Shaping a minibinder against a ferredoxin

A proline in a loop, directly after a cysteine, is the landmark of this site on a ferredoxin from the DPANN group. A second loop nearby carries an isoleucine and an arginine, and charged helices flank the two.

The target sequence: MAKYRIEFERDKCIGARSCNEECPDNWEMKDDGKSDCSTKDIEEDQLECNMNAAKACPVNAIHIKNTENGEKLI

The starting binder, 91 residues long: QFLFNFRRGSEAFLELYEYFKEAIRRYEGAEEILEAFEVFLDIYRENYPISELQERAARRALRRAAEEGNLERARRIFETVLESRREEALQ

Structure prediction before any mutation:
Amino acid sequence: MAKYRIEFERDKCIGARSCNEECPDNWEMKDDGKSDCSTKDIEEDQLECNMNAAKACPVNAIHIKNTENGEKLI
Amino acid sequence: QFLFNFRRGSEAFLELYEYFKEAIRRYEGAEEILEAFEVFLDIYRENYPISELQERAARRALRRAAEEGNLERARRIFETVLESRREEALQ
Repeated sequence: MAKYRIEFERDKCIGARSCNEECPDNWEMKDDGKSDCSTKDIEEDQLECNMNAAKACPVNAIHIKNTENGEKLI
Repeated sequence: QFLFNFRRGSEAFLELYEYFKEAIRRYEGAEEILEAFEVFLDIYRENYPISELQERAARRALRRAAEEGNLERARRIFETVLESRREEALQ
């Protein structure tokens, strides 16, 4: 089981491209002008860039939790 | 001088929220929306937490809409940012 889980409120995405710029390995702009992630199940070595994507989101649409203890990181 | 008496905190933010929510509906040009957005950010960042990365991302998205003359997208962007900041202030 992946250690972290991304929860993305895509309906709030305004197409700011910040998540793609901060974490291009997991975030891509789609044809409708919004972003999406390639995987919502991430491991420790993927956490920092996905946290940076979440922190840069101007509408706070990206949330990340620790699946082992339920702690919400963002 | 309608912004001089705004206060920090969730209740003060609701006054700011209601003001800009109504203003967004009344503006008829994407450049007016962008100008109002810059005023909102100036007030918000002085009184509430927002990172420079979040500000730049929001401003860039709205500026693109304004450059395209896309009024409806400019309104949607500002409204979505405004609603997100309201949710933060109420939590």

All structures and binding outcomes here came from computer prediction, and none was measured. At the start, the binder's third and fourth helices lay against the target loops bearing Ile14 and Pro58. Each step made one or more swaps in the incumbent, the best design up to that point.

Step 1. Swapping binder Ala57 to Leu gave a large loss in predicted affinity. The alanine, on helix 3, had rested against target Pro58, and with leucine no reliable pose emerged. A branched side chain may have been hard to fit there.

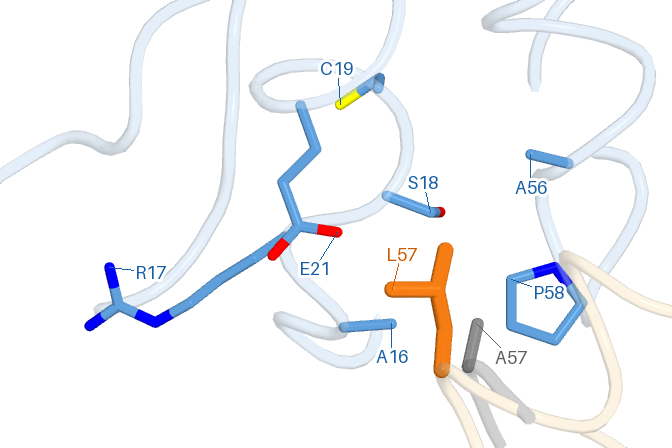
Ala57 to Leu, overlaid on the earlier pose near target Ala56 and Pro58, with the old side chain gray, the new one orange and target residues blue. Only one of the repeated predictions is pictured each time, with dashes for its possible hydrogen bonds; the description keeps to bonds found in a majority of the models.

Step 2. Arg73 to Val in the binder greatly weakened modelled binding. From helix 4, the arginine had hydrogen-bonded to the backbone of target Ile14. Valine's side chain cannot do that, though the missing bond need not be why the variant found no dependable placement.

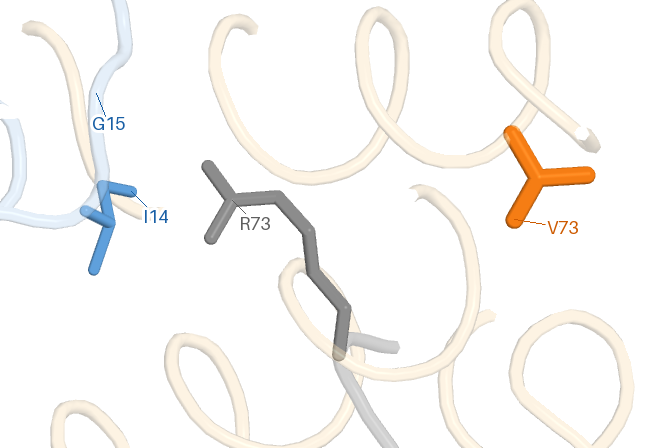
Arg73 to Val, overlaid on the earlier pose beside target Ile14 and Gly15.

Step 3. Benchmarked against the incumbent, a variant with Leu14 to Glu, Gln54 to Glu and Thr80 to Gln ranked far lower for predicted binding. Binder Leu14 had made no lasting contact, while Thr80 had touched target Lys12, Ile14 and Val59. Gln54 had nestled against target Ala56 and Pro58, hydrogen-bonding to Asn60 and the Cys57 backbone. Glutamate lacks its amide hydrogens, but with three swaps and an uncertain pose, the cause stayed open.

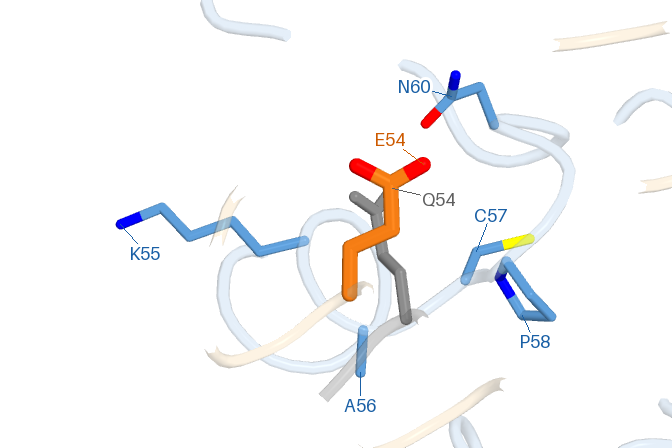
Gln54 to Glu, with target Ala56, Cys57, Pro58 and Asn60.

Step 4. The predicted effect of Arg76 to Phe was that binding got stronger. This helix 4 arginine had sat near target Lys34, positive beside positive, whereas phenylalanine lay against target Ile14. Relieving repulsion and covering a hydrophobic side chain probably both helped, although binder Ser84 lost its hydrogen bond to the target's Val59 backbone. This variant became the incumbent.

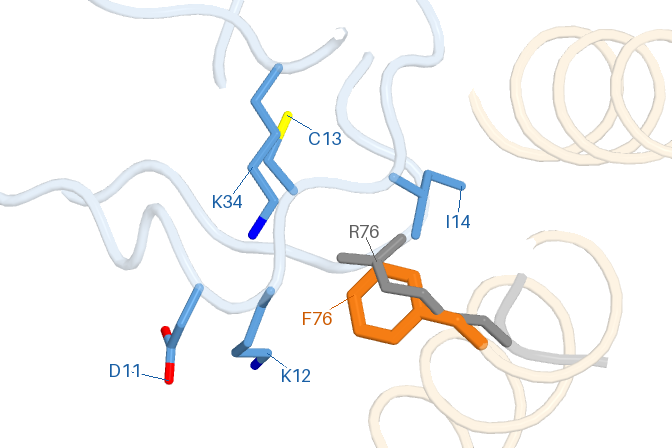
Arg76 to Phe, with target Ile14 and Lys34.

Step 5. After Ala57 to Met and Ser84 to Arg, the binder was predicted to hold on about as tightly as the incumbent. Methionine kept target Pro58 and reached Ser18, perhaps fitting because it is unbranched and flexible. Arg84 paired with target Glu9 and hydrogen-bonded to the backbone of Val59 and Asn60, but binder Glu87 lost its salt bridge to target Lys12. Neither swap was kept.

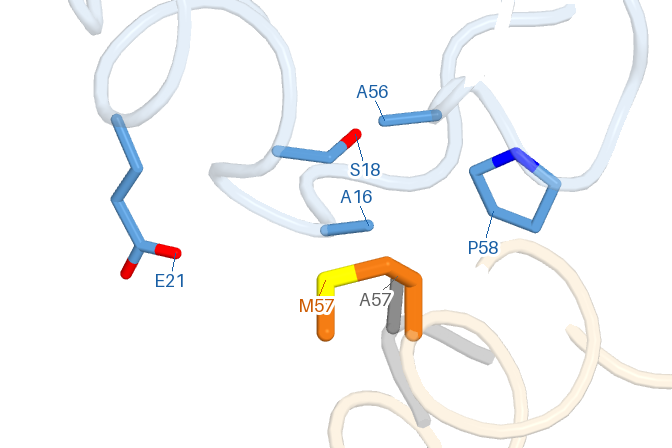
Ala57 to Met, with target Ser18 and Pro58.

Step 6. Combining Ala57 to Phe, Arg64 to Asn and Arg73 to Met brought a steep loss in predicted affinity. The old residues had been, respectively, against target Pro58, near the like-charged Arg17 and bonded to the Ile14 backbone. No trustworthy pose remained. A rigid ring at 57 might have crowded the proline, though that was not tested alone.

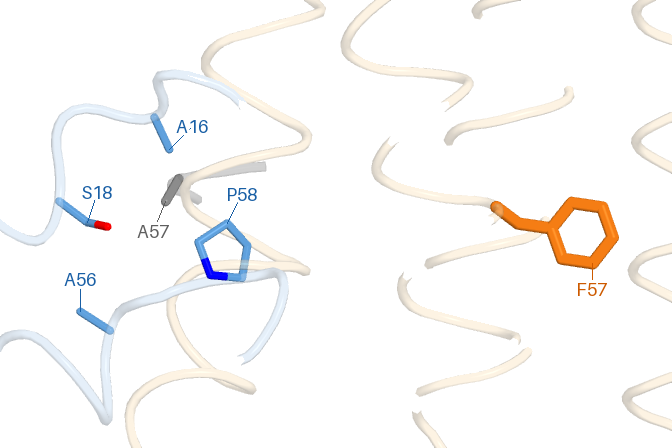
Ala57 to Phe, overlaid on the earlier pose near target Ala56 and Pro58.

Step 7. Gln54 to Tyr with Arg85 to Leu sharply weakened computed binding. Both original side chains had hydrogen-bonded to the same target loop, Gln54 at Cys57 and Asn60, and Arg85 at the Pro58 backbone. The variant could not be placed with confidence, possibly because two polar anchors went at once.

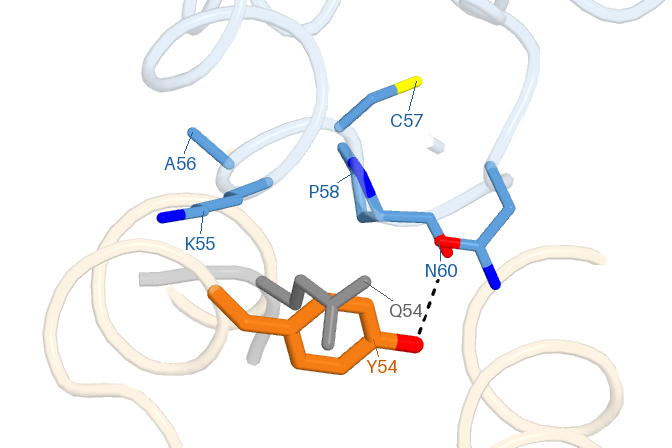
Gln54 to Tyr, with target Cys57, Pro58 and Asn60.

Step 8. Against the incumbent, Arg64 to Lys, Ser84 to Gly and Glu88 to Pro together ranked far lower for predicted binding. Lys64 made no regular contact, Gly84 left target Val59 and only grazed Asn60, and Pro88 lacked the glutamate's hydrogen bond to Asn60. The salt bridge from binder Glu87 also went. Glycine and proline may have unsettled the end of helix 4.

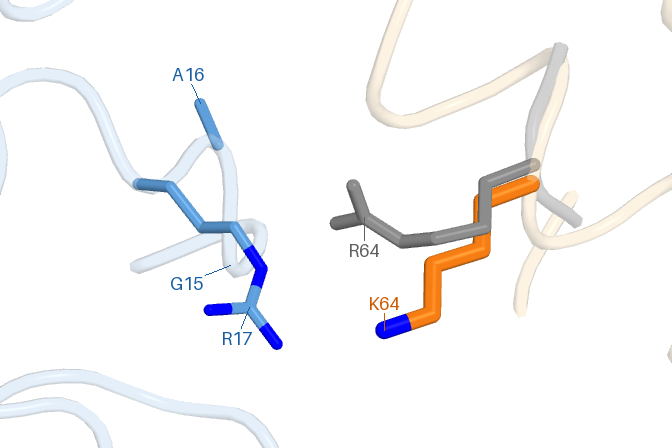
Arg64 to Lys, with target Ala16 and Arg17.

Step 9. The expected effect of Gln54 to Pro with Glu88 to Val was much weaker binding. Proline still touched target Ala56 and Pro58, but both positions lost their hydrogen bonds. Binder Leu53 and Arg85 also let go of the target. Nonpolar contact seemingly could not replace the polar network, and proline may also have distorted helix 3.

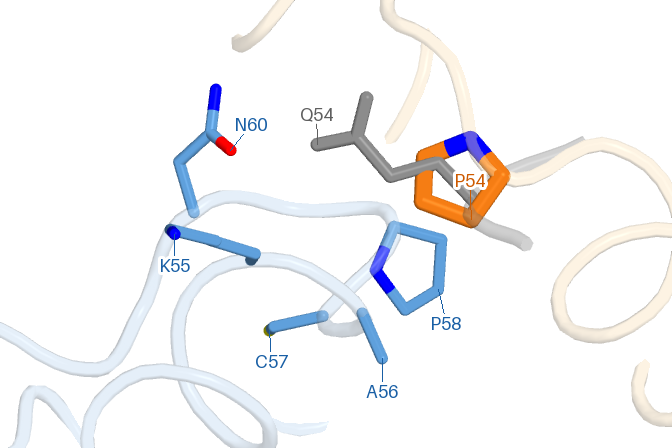
Gln54 to Pro, with target Ala56, Cys57, Pro58 and Asn60.

Step 10. After Arg73 to Met alone, the modelled binder held on about as tightly as the incumbent, which stayed. The hydrogen bond to the target's Ile14 backbone vanished and nothing replaced it. That bond therefore looked dispensable, at least with Phe76 present, and suspicion for step 6 shifted toward its other swaps.

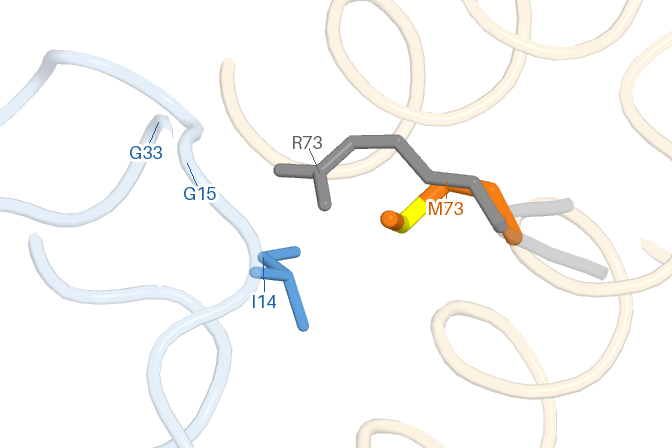
Arg73 to Met, with target Ile14 and Gly15.

Step 11. Leu53 to Arg with Thr80 to Gln yielded a gain in predicted affinity. Leucine, on helix 3, had touched only target Ala56. Arginine kept that contact, added Ser18 and formed salt bridges with the acidic pair Glu21 and Glu22. Gln80 retained only Ile14 of the threonine's partners. The charge pairing was a plausible source of the gain, but the swaps were not separated, and both were carried forward.

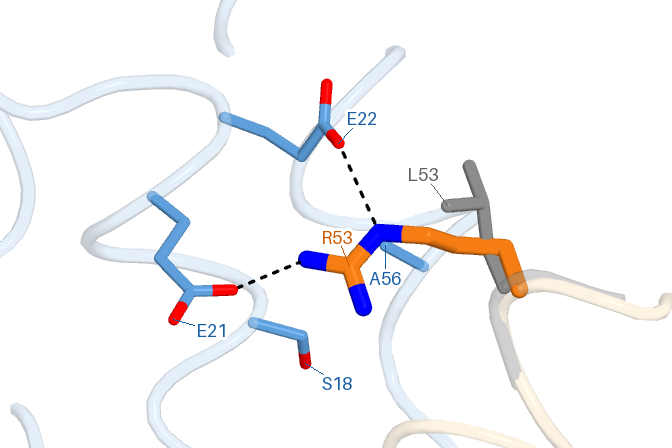
Leu53 to Arg, with target Ser18, Glu21, Glu22 and Ala56.

Step 12. Arg64 to Glu, Val81 to Glu and Ser84 to Ala together strengthened modelled binding. Position 64, by then without a stable contact, gained a salt bridge to target Arg17. Glu81 leaned on target Pro58, where valine had only brushed Ile14 and Val59, and Ala84 stayed against Val59. Binder Arg73 added a hydrogen bond to the target's Gly15 backbone, while Arg60 came near the like-charged Arg17. The three swaps shared the credit and entered the incumbent.

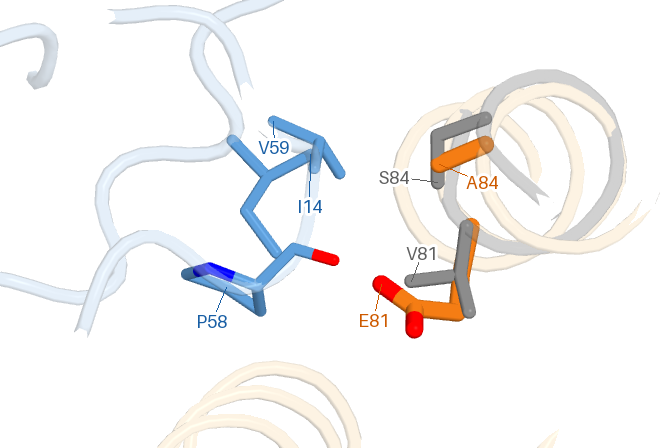
Ser84 to Ala and Val81 to Glu, with target Ile14, Pro58 and Val59.

Step 13. Compared with the incumbent, Phe13 to Ala, Ala36 to Thr and Tyr44 to Leu jointly ranked lower for predicted binding. These positions, on binder helices 1 and 2, had no persistent target contact before or after, so the interface offered no explanation. Removing two aromatic rings may have loosened the binder's own fold.

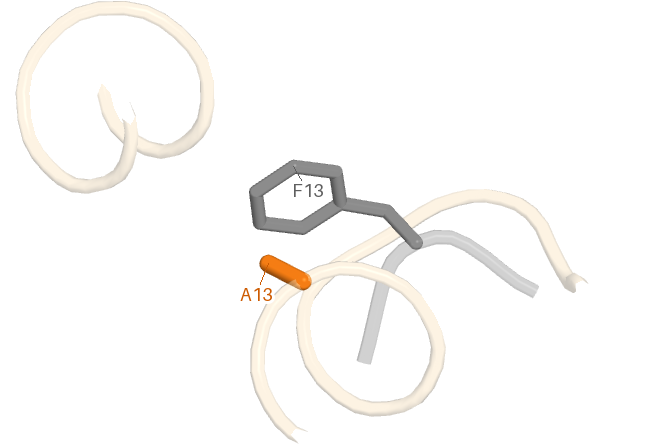
Phe13 to Ala, with the old binder overlaid on the new pose and no target residue near enough to draw.

Step 14. The computed effect of Arg60 to Trp was that binding got neither stronger nor weaker. This helix 3 arginine had bonded to the target's Ala16 backbone and paired with Glu21, but also sat near Arg17. Tryptophan instead lay against Ala16 and Arg17. Added surface and relieved repulsion perhaps offset the lost bonds. The incumbent kept its arginine.

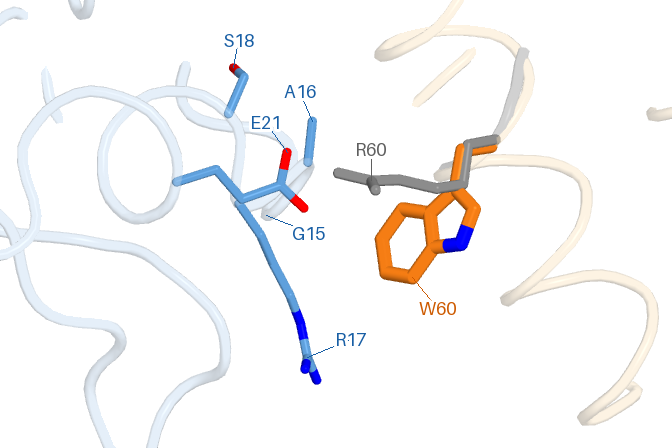
Arg60 to Trp, with target Ala16, Arg17 and Glu21.

Step 15. After Ala58 to Ile, Ala61 to Gln and Glu81 to Gln, the binder was predicted to hold on far more loosely. Binder Ile58 made fuller contact with target Pro58, and Gln61 added Ile14 and the Gly15 backbone to its contact with Ala16. However, Gln81 left Pro58, and binder Arg53, Gln54 and Arg73 each lost a contact. Larger residues on helix 3 may have shifted their neighbours out of place.

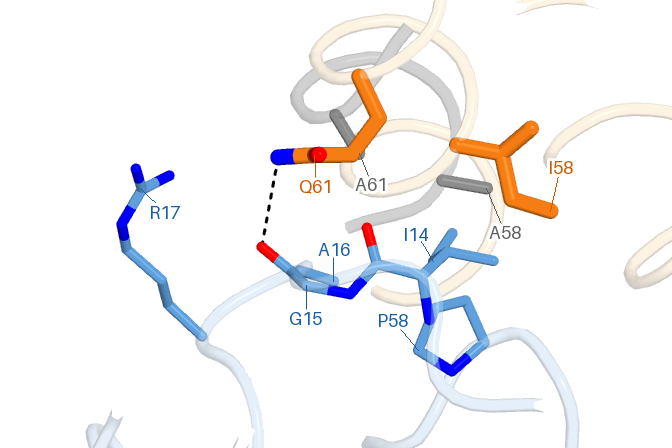
Ala61 to Gln and Ala58 to Ile, with target Ile14, Gly15, Ala16 and Pro58.

Step 16. Arg73 to Tyr produced a large loss in predicted affinity. The hydrogen bonds to the target backbone at Ile14 and Gly15 disappeared, and tyrosine found no lasting partner. Since methionine had been tolerated and valine had not, a long, flexible shape may have mattered more than the bonds, although the three were tried in different incumbents.

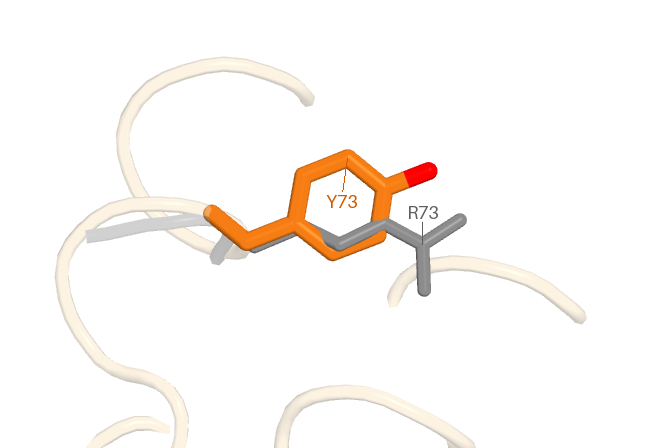
Arg73 to Tyr, with the old binder overlaid on the new pose and no target residue near enough to draw.

The best design overall came from step 12. It carried Leu53 to Arg, Arg64 to Glu, Arg76 to Phe, Thr80 to Gln, Val81 to Glu and Ser84 to Ala, and ranked far above the start for predicted binding, with a confidently modelled interface.

Its sequence: QFLFNFRRGSEAFLELYEYFKEAIRRYEGAEEILEAFEVFLDIYRENYPISERQERAARRALREAAEEGNLERARFIFEQELEARREEALQ

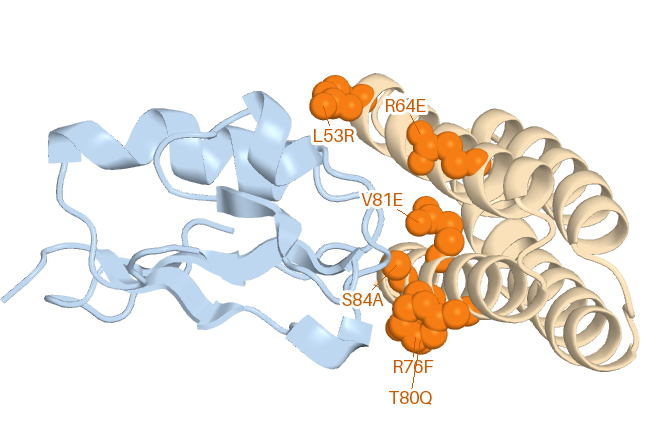
The final complex, with the target pale blue, the binder pale orange and side chains that differ from the start as orange spheres.

What did this target want? The predictions favored hydrophobic cover for its loops: binder Phe76 and Ile77, alongside Gln80, on Ile14, with Ala57 and Glu81 on Pro58, Ala61 on Ala16 and Ala84 on Val59. They favored hydrogen bonds from binder Gln54, Arg85 and Glu88 to the target stretch from Cys57 to Asn60, though these positions were only changed in combinations. Around the rim they favored opposite charges, with binder Arg53 facing Glu21 and Glu22, Glu64 facing Arg17, and Glu87 facing Lys12. Position 60 accepted arginine or tryptophan, and position 73 a long, flexible side chain.

The predictions argued against leucine at binder position 57, valine or tyrosine at 73, and arginine at 76 near target Lys34. More tentatively, they discouraged enlarging binder Ala58 and Ala61 together, putting proline or glycine in the contacting helices, and stripping aromatic residues from the helices behind them.